# Interface substitutions in a minibinder against Campylobacter armoricus bacteriohemerythrin

A phenylalanine projects from one helix of the target, bacteriohemerythrin from Campylobacter armoricus, at a site where aliphatic side chains lie alongside serines, an aspartate and several lysines. An 86-residue minibinder is modelled against this site. No experimental measurements are involved: the structures and the effects on binding are all computational predictions.

Target sequence: MIKWANEYSVHNKIIDDQHKALFEIAKKAYLIAENHASISEIKSVLSELFDYIKTHFKDEEAYMEKIAYPDLAHHKKIHQEITNSLITLVKNIKTINGFKEQLNVITEKWLLEHILKEDMKYYKYEKQKLKEKQGYSFEEDTLTIETSTNPPPS

Starting binder sequence: QAQSESGSESEEQAELKEQAMWLLEQIKELLEYLQAAGDEDAVKYYFFFIVFEAAFNNGDGEDLEEILEELREVLEELQEAVEEAQ

In silico complex, binder last:
């Protein structure tokens, strides 16, 4: 089970807090998959997950638009695919145990891999754009200018 | 009454199951209405419906009273949502 670590930060407090909340939801989903969970506990996890996805995707897309992230349309499509996967999971559920298993799979593999891989891309983009907009990197950052002198010597 | 303790448990459980089936059917009807009306939260309640239906169908009756309580709560929420949609 993956736990939050500071290297997953996208250096946006609102989005980081939402990402931390997803790790807590994923922990709950894991526990209901591993244990005999009450219907109330299962309902609570579903409600938290649905509300999280709706709010977080909206906030994240707004942030990516604010920073002019060039792959925003692709990222929105990933968000749509995650949402549609949850709908399909619900439509195909036949047993409580099968549902709890699939819910754990979705929250750990799909949503968390999204945070660790796709969200990190817009953070790296913003970090690079901020360096370019400052119009300089002090002389130590001038060494990184070698990567911007295109093409590299080799 | 002593005689009905065994029969009363079976008969009481049958009554609870009948109530749950009625609630599930009412919830399904309201969800179909909200889904047709384009309600944004209908998907969440559809999630609840599927889970509760699976729990009811596969349960040993151990959680039947809890299932009934949750079904009543969801029904209330859906009735309010339908009233707001109209």
């Amino acid at each position: 089970m993956i736990k939050w670590a500071n290297e997953y930060s996208v250096h946006n407090k609102i989005i980081d807090d939402q990402h931390k909340a997803l790790f807590e939801i994923a922990k709950k989903a894991y526990l209901i998959a591993e244990n005999h969970a009450s219907i109330s506990e299962i309902k609570s996890v579903l409600s938290e997950l649905f509300d999280y996805i709706k709010t977080h995707f909206k906030d994240e897309e707004a942030y990516m638009e604010k920073i002019a992230y060039p792959d925003l349309a692709h990222h929105k499509k990933i968000h749509q695919e995650i949402t549609n996967s949850l709908i399909t999971l619900v439509k195909n559920i036949k047993t409580i145990n099968g549902f709890k298993e699939q819910l754990n799979v979705i929250t750990e593999k799909w949503l968390l891999e999204h945070i660790l891989k796709e969200d990190m891309k817009y953070y790296k983009y913003e970090k690079q754009k901020l360096k370019e907009k400052q119009g300089y990197s002090f002389e130590e950052d001038t060494l990184t200018i070698e990567t911007s002198t295109n093409p590299p010597p080799s | 009454q002593a005689q009905s303790e065994s029969g009363s448990e079976s008969e009481e459980q049958a009554e609870l199951k009948e109530q749950a089936m009625w609630l599930l059917e009412q919830i399904k009807e309201l969800l179909e209405y909200l889904q047709a009306a384009g309600d944004e939260d209908a998907v969440k309640y559809y999630f609840f419906f599927i889970v509760f239906e699976a729990a009811f169908n596969n349960g040993d009756g151990e959680d039947l009273e809890e299932i009934l309580e949750e079904l009543r709560e969801v029904l209330e929420e859906l009735q309010e949502a339908v009233e707001e949609a109209q």

In the starting design, binder helix 2 covers target Phe50 and the nonpolar surface nearby, while glutamates on binder helix 3 meet target Ser40 and Lys43. Each mutant is made from the best design so far, the incumbent, and compared with it. All substitutions are in the binder.

## The surface from target Ser40 to Asp51

Lys44Pro/Glu70Leu/Glu73Asp is predicted to impair binding severely. In the incumbent, binder Lys44 lies against target Ser47 and Phe50 and forms a salt bridge with Asp51. Binder Glu70 and Glu73 pair with target Lys43, and Glu70 also hydrogen-bonds to target Ser40. The mutant cannot be placed reliably on the target. Lost charge pairs and a proline within helix 2 are plausible causes, although their effects cannot be separated.

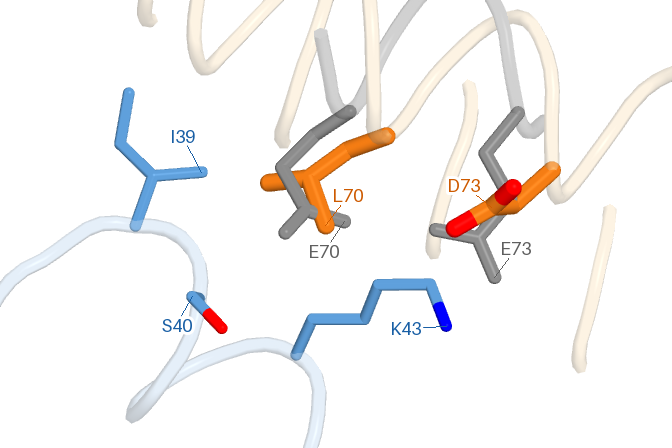
Glu70Leu and Glu73Asp are shown with old side chains in gray, new ones in orange, and target Ile39, Ser40 and Lys43 in blue. Only one of the repeated predictions is pictured each time, with dashes for its possible hydrogen bonds; the text follows the consensus of the predictions, so the two can differ.

For Phe48Leu, on helix 2, the predicted effect is negative. The incumbent's ring rests on target Lys43, Leu46 and Ser47, whereas the mutant yields no dependable arrangement of the complex. Leucine is also nonpolar and suits a helix, which suggests that the size or flat shape of phenylalanine matters here.

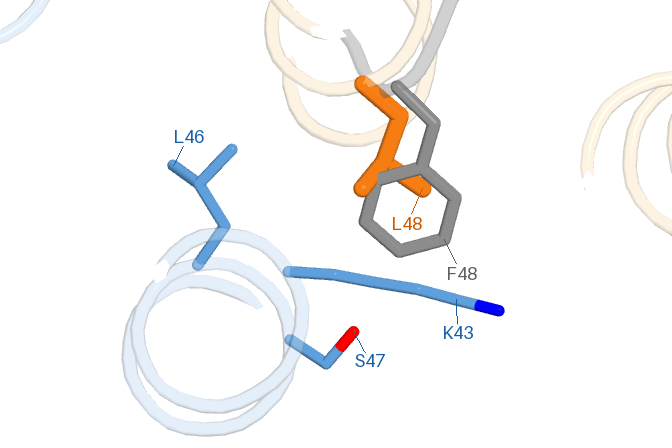
Phe48Leu is shown beside target Lys43, Leu46 and Ser47.

The mutant Val43Ala/Phe48Tyr/Glu73Lys is predicted to impair binding. Its position on the target is uncertain, so only the old contacts offer clues. Alanine shortens a helix 2 side chain that touches target Phe50 and Ile87, tyrosine adds a hydroxyl to the ring beside target Leu46, and lysine reverses a charge that pairs with target Lys43. Any of these could contribute.

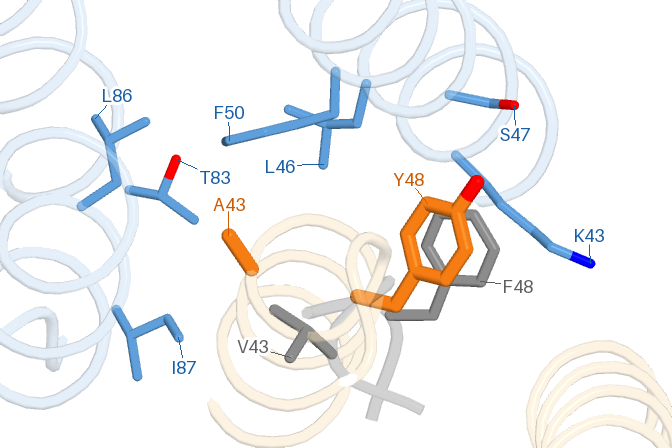
Phe48Tyr and Val43Ala appear with target residues including Lys43, Leu46, Phe50 and Ile87.

Lys44Leu/Glu66Ile/Ile67Met has a strongly negative predicted effect. It removes the amine that pairs with target Asp51 and, on helix 3, the carboxylate that accepts a hydrogen bond from the backbone of target Ser40. Binder Ile67 only grazes target Ile39 in the incumbent. No reliable bound structure emerges, possibly because nonpolar side chains cannot satisfy those polar partners. The starting design remains the incumbent.

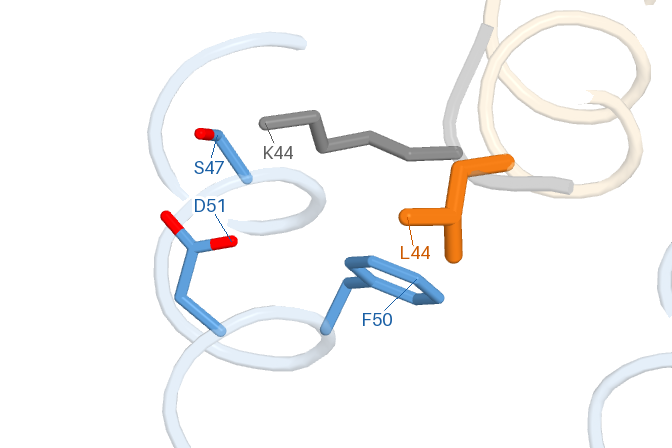
Lys44Leu is overlaid on the earlier design's pose, next to target Ser47, Phe50 and Asp51.

## The nonpolar face and the helix end at target Ile39

Ile50Trp, on helix 2, is predicted to improve binding greatly. Isoleucine contacts target Val90 and Ile93, while tryptophan extends across target Ile87, Val90 and Lys91. Target Ile93 is now met by binder Val51 and Ala54, and binder Glu62 gains contact with target Ile39. The longer reach toward target Lys91, together with this repacking, may account for the gain. The substitution is carried forward.

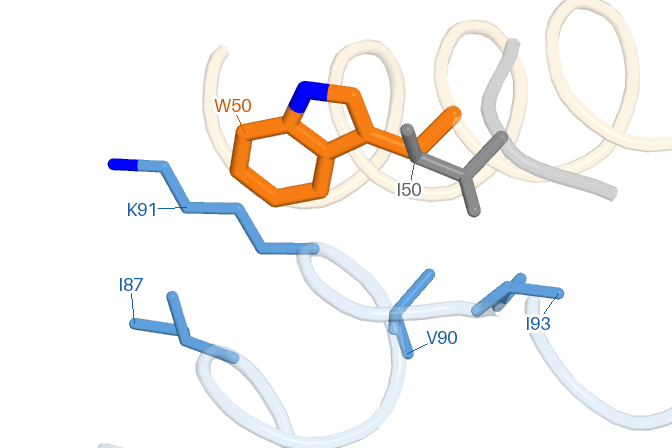
Ile50Trp is shown with target Ile87, Val90, Lys91 and Ile93.

With Phe48Tyr/Glu66Arg/Glu70Asp, the predicted effect is large and negative. In the incumbent, binder Glu66 hydrogen-bonds to target Ser38 and the backbone of Ile39 and Ser40, binder Glu70 engages target Ser40 and Lys43, and binder Phe48 lies against target Lys43 and Ser47. The mutant has no well-defined docking geometry. Arginine cannot accept hydrogen bonds as glutamate does, and aspartate may be too short for its partners, but the added tyrosine hydroxyl could also play a part.

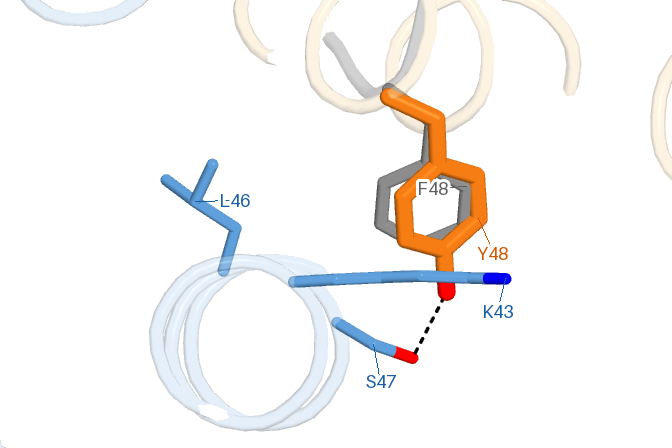
Phe48Tyr is drawn alongside target Lys43, Leu46 and Ser47.

Val51Phe, on helix 2, is predicted to impair binding. Valine touches target Ile93 and Phe99, and phenylalanine additionally reaches target Ile39, Ile42, Leu46 and Ile96. Elsewhere, binder Phe47 loses target Val90, and binder Ala55 and Glu62 lose target Ile39, although new contacts include a hydrogen bond from binder Lys44 to target Ser47. The ring may disturb neighbouring packing in this background, but the contacts do not clearly explain the result.

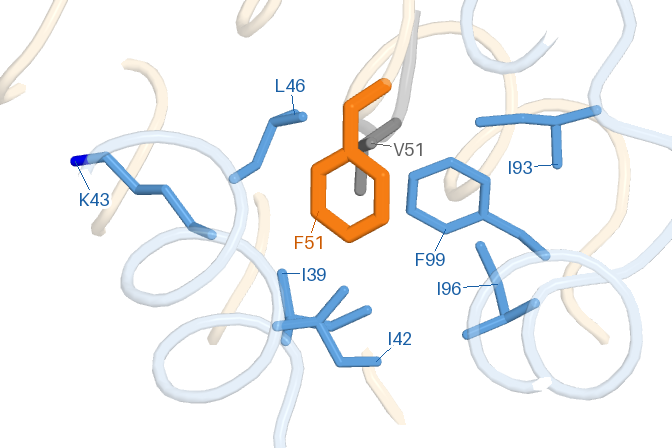
Val51Phe is shown among target Ile39, Ile42, Leu46, Ile93, Ile96 and Phe99.

The charge reversal Glu66Lys is predicted to impair binding sharply. The hydrogen bonds to target Ser38 and the backbone of Ile39 and Ser40 disappear, and lysine merely brushes target Ile39, which also loses its contact with binder Glu62. These target residues lie at the start of a helix, where exposed backbone NH groups generally favor an acidic partner. Glutamate probably caps that helix end, a role that lysine cannot fill.

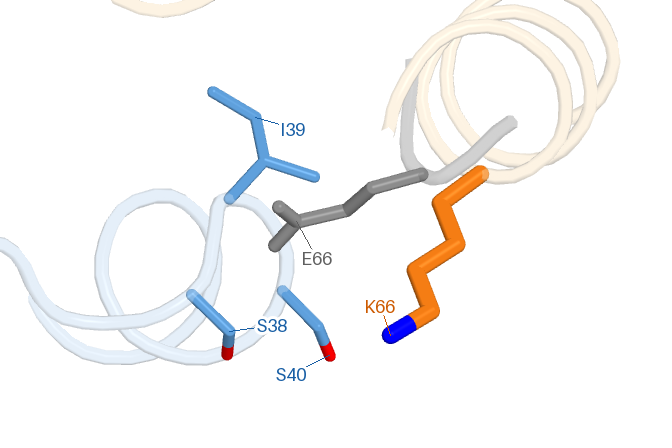
Glu66Lys appears next to target Ser38, Ile39 and Ser40.

Phe47Ala, on helix 2, has a positive predicted effect. Phenylalanine contacts target Phe50, Leu86, Ile87 and Val90, of which alanine retains Phe50 and Val90. Binder Glu66 gains packing against target Ile39, while binder Asp41 comes close to the like charge of target Asp51. Removing bulk may let the helix settle more comfortably, though the contacts alone do not establish this. The mutant becomes the incumbent, carrying Ala47 and Trp50.

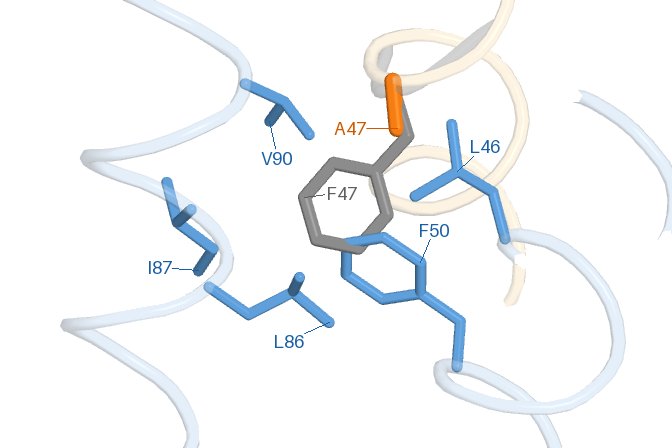
Phe47Ala is shown with target Leu46, Phe50, Leu86, Ile87 and Val90.

Val43Pro/Val51Phe/Asn58Asp, all on helix 2, is predicted to improve binding. Proline keeps valine's contacts with target Phe50 and Ile87. Binder Phe51 retains target Leu46 and Phe99, gives up Ile93, and adds Ile39, Ile42 and Lys43. At binder position 58, a hydrogen bond to the backbone of target Lys94 gives way to one with the backbone of Ile96, along with packing against Thr95.

Val51Phe alone is unfavorable in the earlier background, so either its companions outweigh it or its surroundings now suit it better, perhaps because binder Ala47 leaves more room. No single substitution can be credited, and all three pass into the new incumbent.

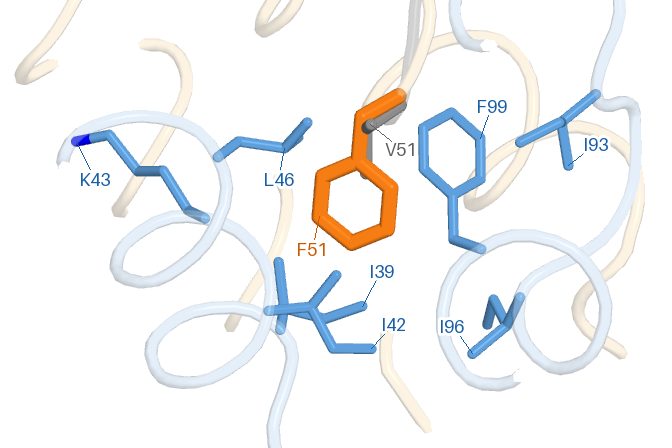
Val51Phe is drawn with target residues including Ile39, Ile42, Lys43, Leu46 and Phe99.

## The lysines around the site

Glu40Met, in the loop before helix 2, is predicted to leave binding essentially unchanged. The incumbent's salt bridge with target Lys58 is replaced by methionine packing against target Lys54, and binder Ala54 loses contact with target Phe99. The charge pair may be worth little, or the new packing may offset its loss. Binder Glu40 is retained.

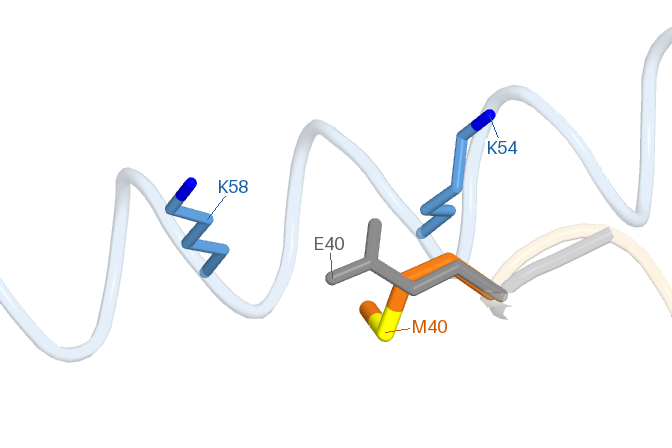
Glu40Met is shown near target Lys54 and Lys58.

For Trp50Gln, the predicted effect is about neutral. Glutamine still lies along target Val90 and Lys91 but does not reach Ile87. Binder Tyr46 picks up that contact, and binder Ala47 regains target Val90. An aromatic ring therefore seems dispensable in this background, and the useful feature may be a side chain long enough to reach target Lys91. The incumbent keeps Trp50.

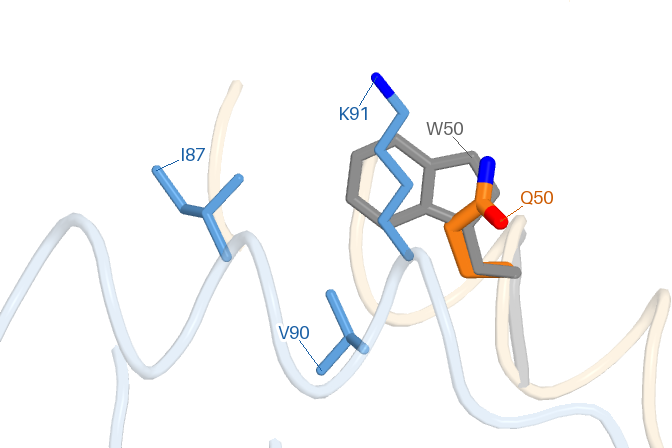
Trp50Gln appears beside target Ile87, Val90 and Lys91.

Glu73Asn, on helix 3, makes no appreciable difference to predicted binding. The salt bridge with target Lys43 is lost, and asparagine finds no lasting partner on the target. Binder Glu70 also pairs with that lysine, which may make Glu73 redundant. The substitution is not adopted.

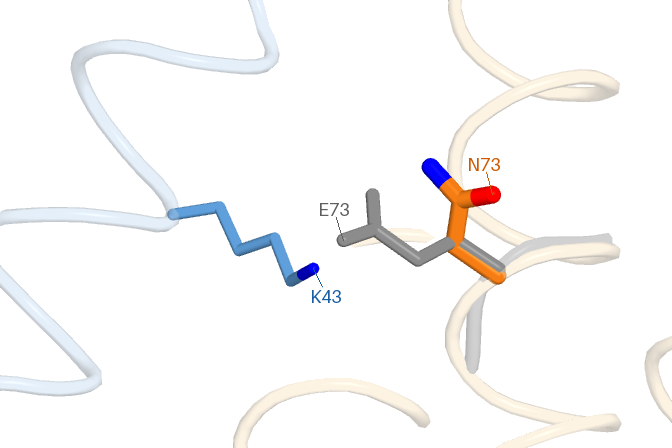
Glu73Asn is shown with target Lys43.

## The helix face around target Ser47

Phe48Gln/Glu66Met/Glu70Ser is predicted to impair binding. Binder Gln48 keeps contact with target Lys43 and hydrogen-bonds to Ser47, but no longer touches Leu46. Methionine loses the hydrogen bonds to the backbone of target Ile39 and Ser40, and serine makes no steady contact with target Ser40 or Lys43. The salt bridge from binder Glu73 also disappears. The new hydrogen bond apparently cannot make up for these combined losses.

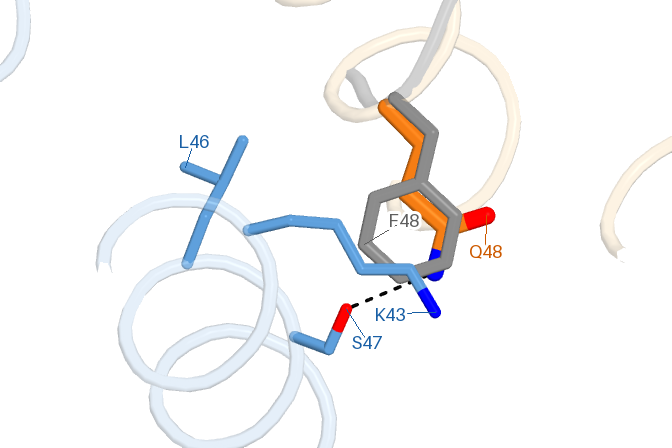
Phe48Gln is drawn against target Lys43, Leu46 and Ser47.

The predicted effect of Lys44His is strongly negative. Histidine still touches target Phe50, but loses both the contact with target Ser47 and the salt bridge with Asp51. Among other shifts, binder Pro43 separates from target Phe50. Histidine is shorter than lysine and mostly uncharged at neutral pH, so the result suggests that this position needs both reach and a positive charge.

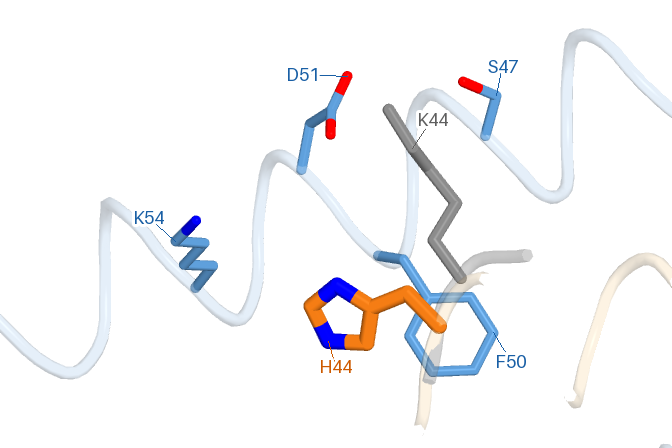
Lys44His is shown with target Ser47, Phe50, Asp51 and Lys54.

Pro43Lys/Lys44Arg/Glu70Lys is predicted to impair binding by a wide margin. The complex is too uncertain for new contacts to be assigned. Lysine at binder position 43 puts a charge where proline meets target Phe50 and Ile87, and lysine at binder position 70 could repel target Lys43. Arginine preserves the charge that pairs with target Asp51, but whether it would be tolerated alone is unknown.

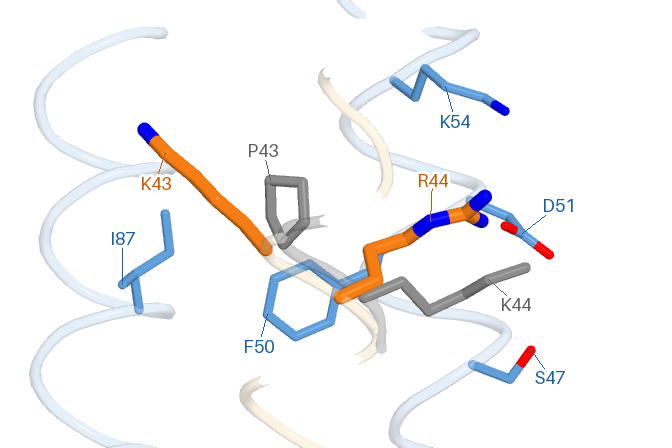
Lys44Arg and Pro43Lys are overlaid on the earlier design's pose, with target Ser47, Phe50, Asp51, Lys54 and Ile87.

Phe48Asp has a large negative predicted effect. Aspartate forms a salt bridge with target Lys43 and a hydrogen bond with Ser47, but gives up the ring's packing, including that against target Leu46. Binder Glu70 and Glu73 both lose their salt bridges to target Lys43, and binder Ile67 loses target Ile39. The new carboxylate appears to displace existing partners of the lysine while leaving nonpolar surface poorly covered, and it is not carried forward.

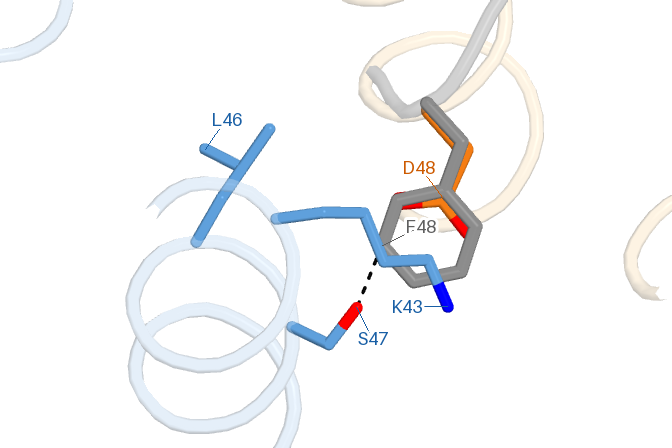
Phe48Asp appears with target Lys43, Leu46 and Ser47.

## The interface as a whole

The best design overall carries Val43Pro/Phe47Ala/Ile50Trp/Val51Phe/Asn58Asp. It is predicted to bind far better than the starting design, and its interface is modelled with confidence.

Final binder sequence: QAQSESGSESEEQAELKEQAMWLLEQIKELLEYLQAAGDEDAPKYYAFFWFFEAAFNDGDGEDLEEILEELREVLEELQEAVEEAQ

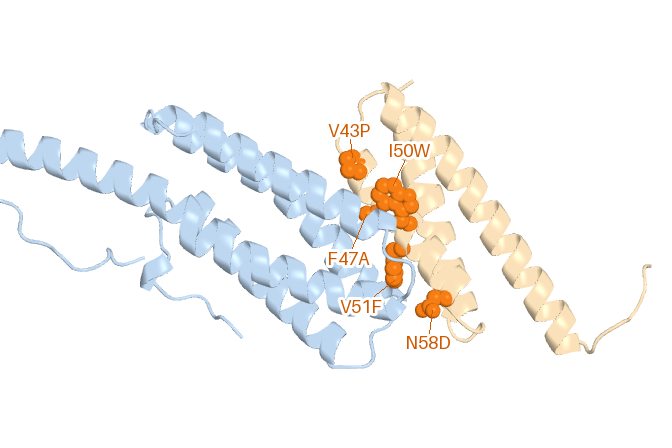
The whole final complex is shown with the target in pale blue, the binder in pale orange, and side chains that differ from the start as orange spheres.

The predictions favor a largely nonpolar helix face with a few well-placed charges. Single substitutions give the clearest support to binder Phe48 against target Lys43, Leu46 and Ser47, to binder Lys44 reaching across target Phe50 to Asp51, and to binder Glu66 at the backbone of target Ile39 and Ser40. Binder Glu70, facing target Ser40 and Lys43, also looks worth keeping, although it is only ever changed in combination.

Along the nonpolar face, the predictions prefer a small residue at binder position 47 and a long one, tryptophan or glutamine, at position 50. Binder Phe51 is favored only as tested together with Pro43 and Asp58 in the Ala47 background. Binder positions 40 and 73 each tolerate the loss of a salt bridge. The changes to avoid, on these predictions, are a smaller or polar side chain at binder position 48, a positive charge at position 66, and a short or uncharged residue opposite target Asp51.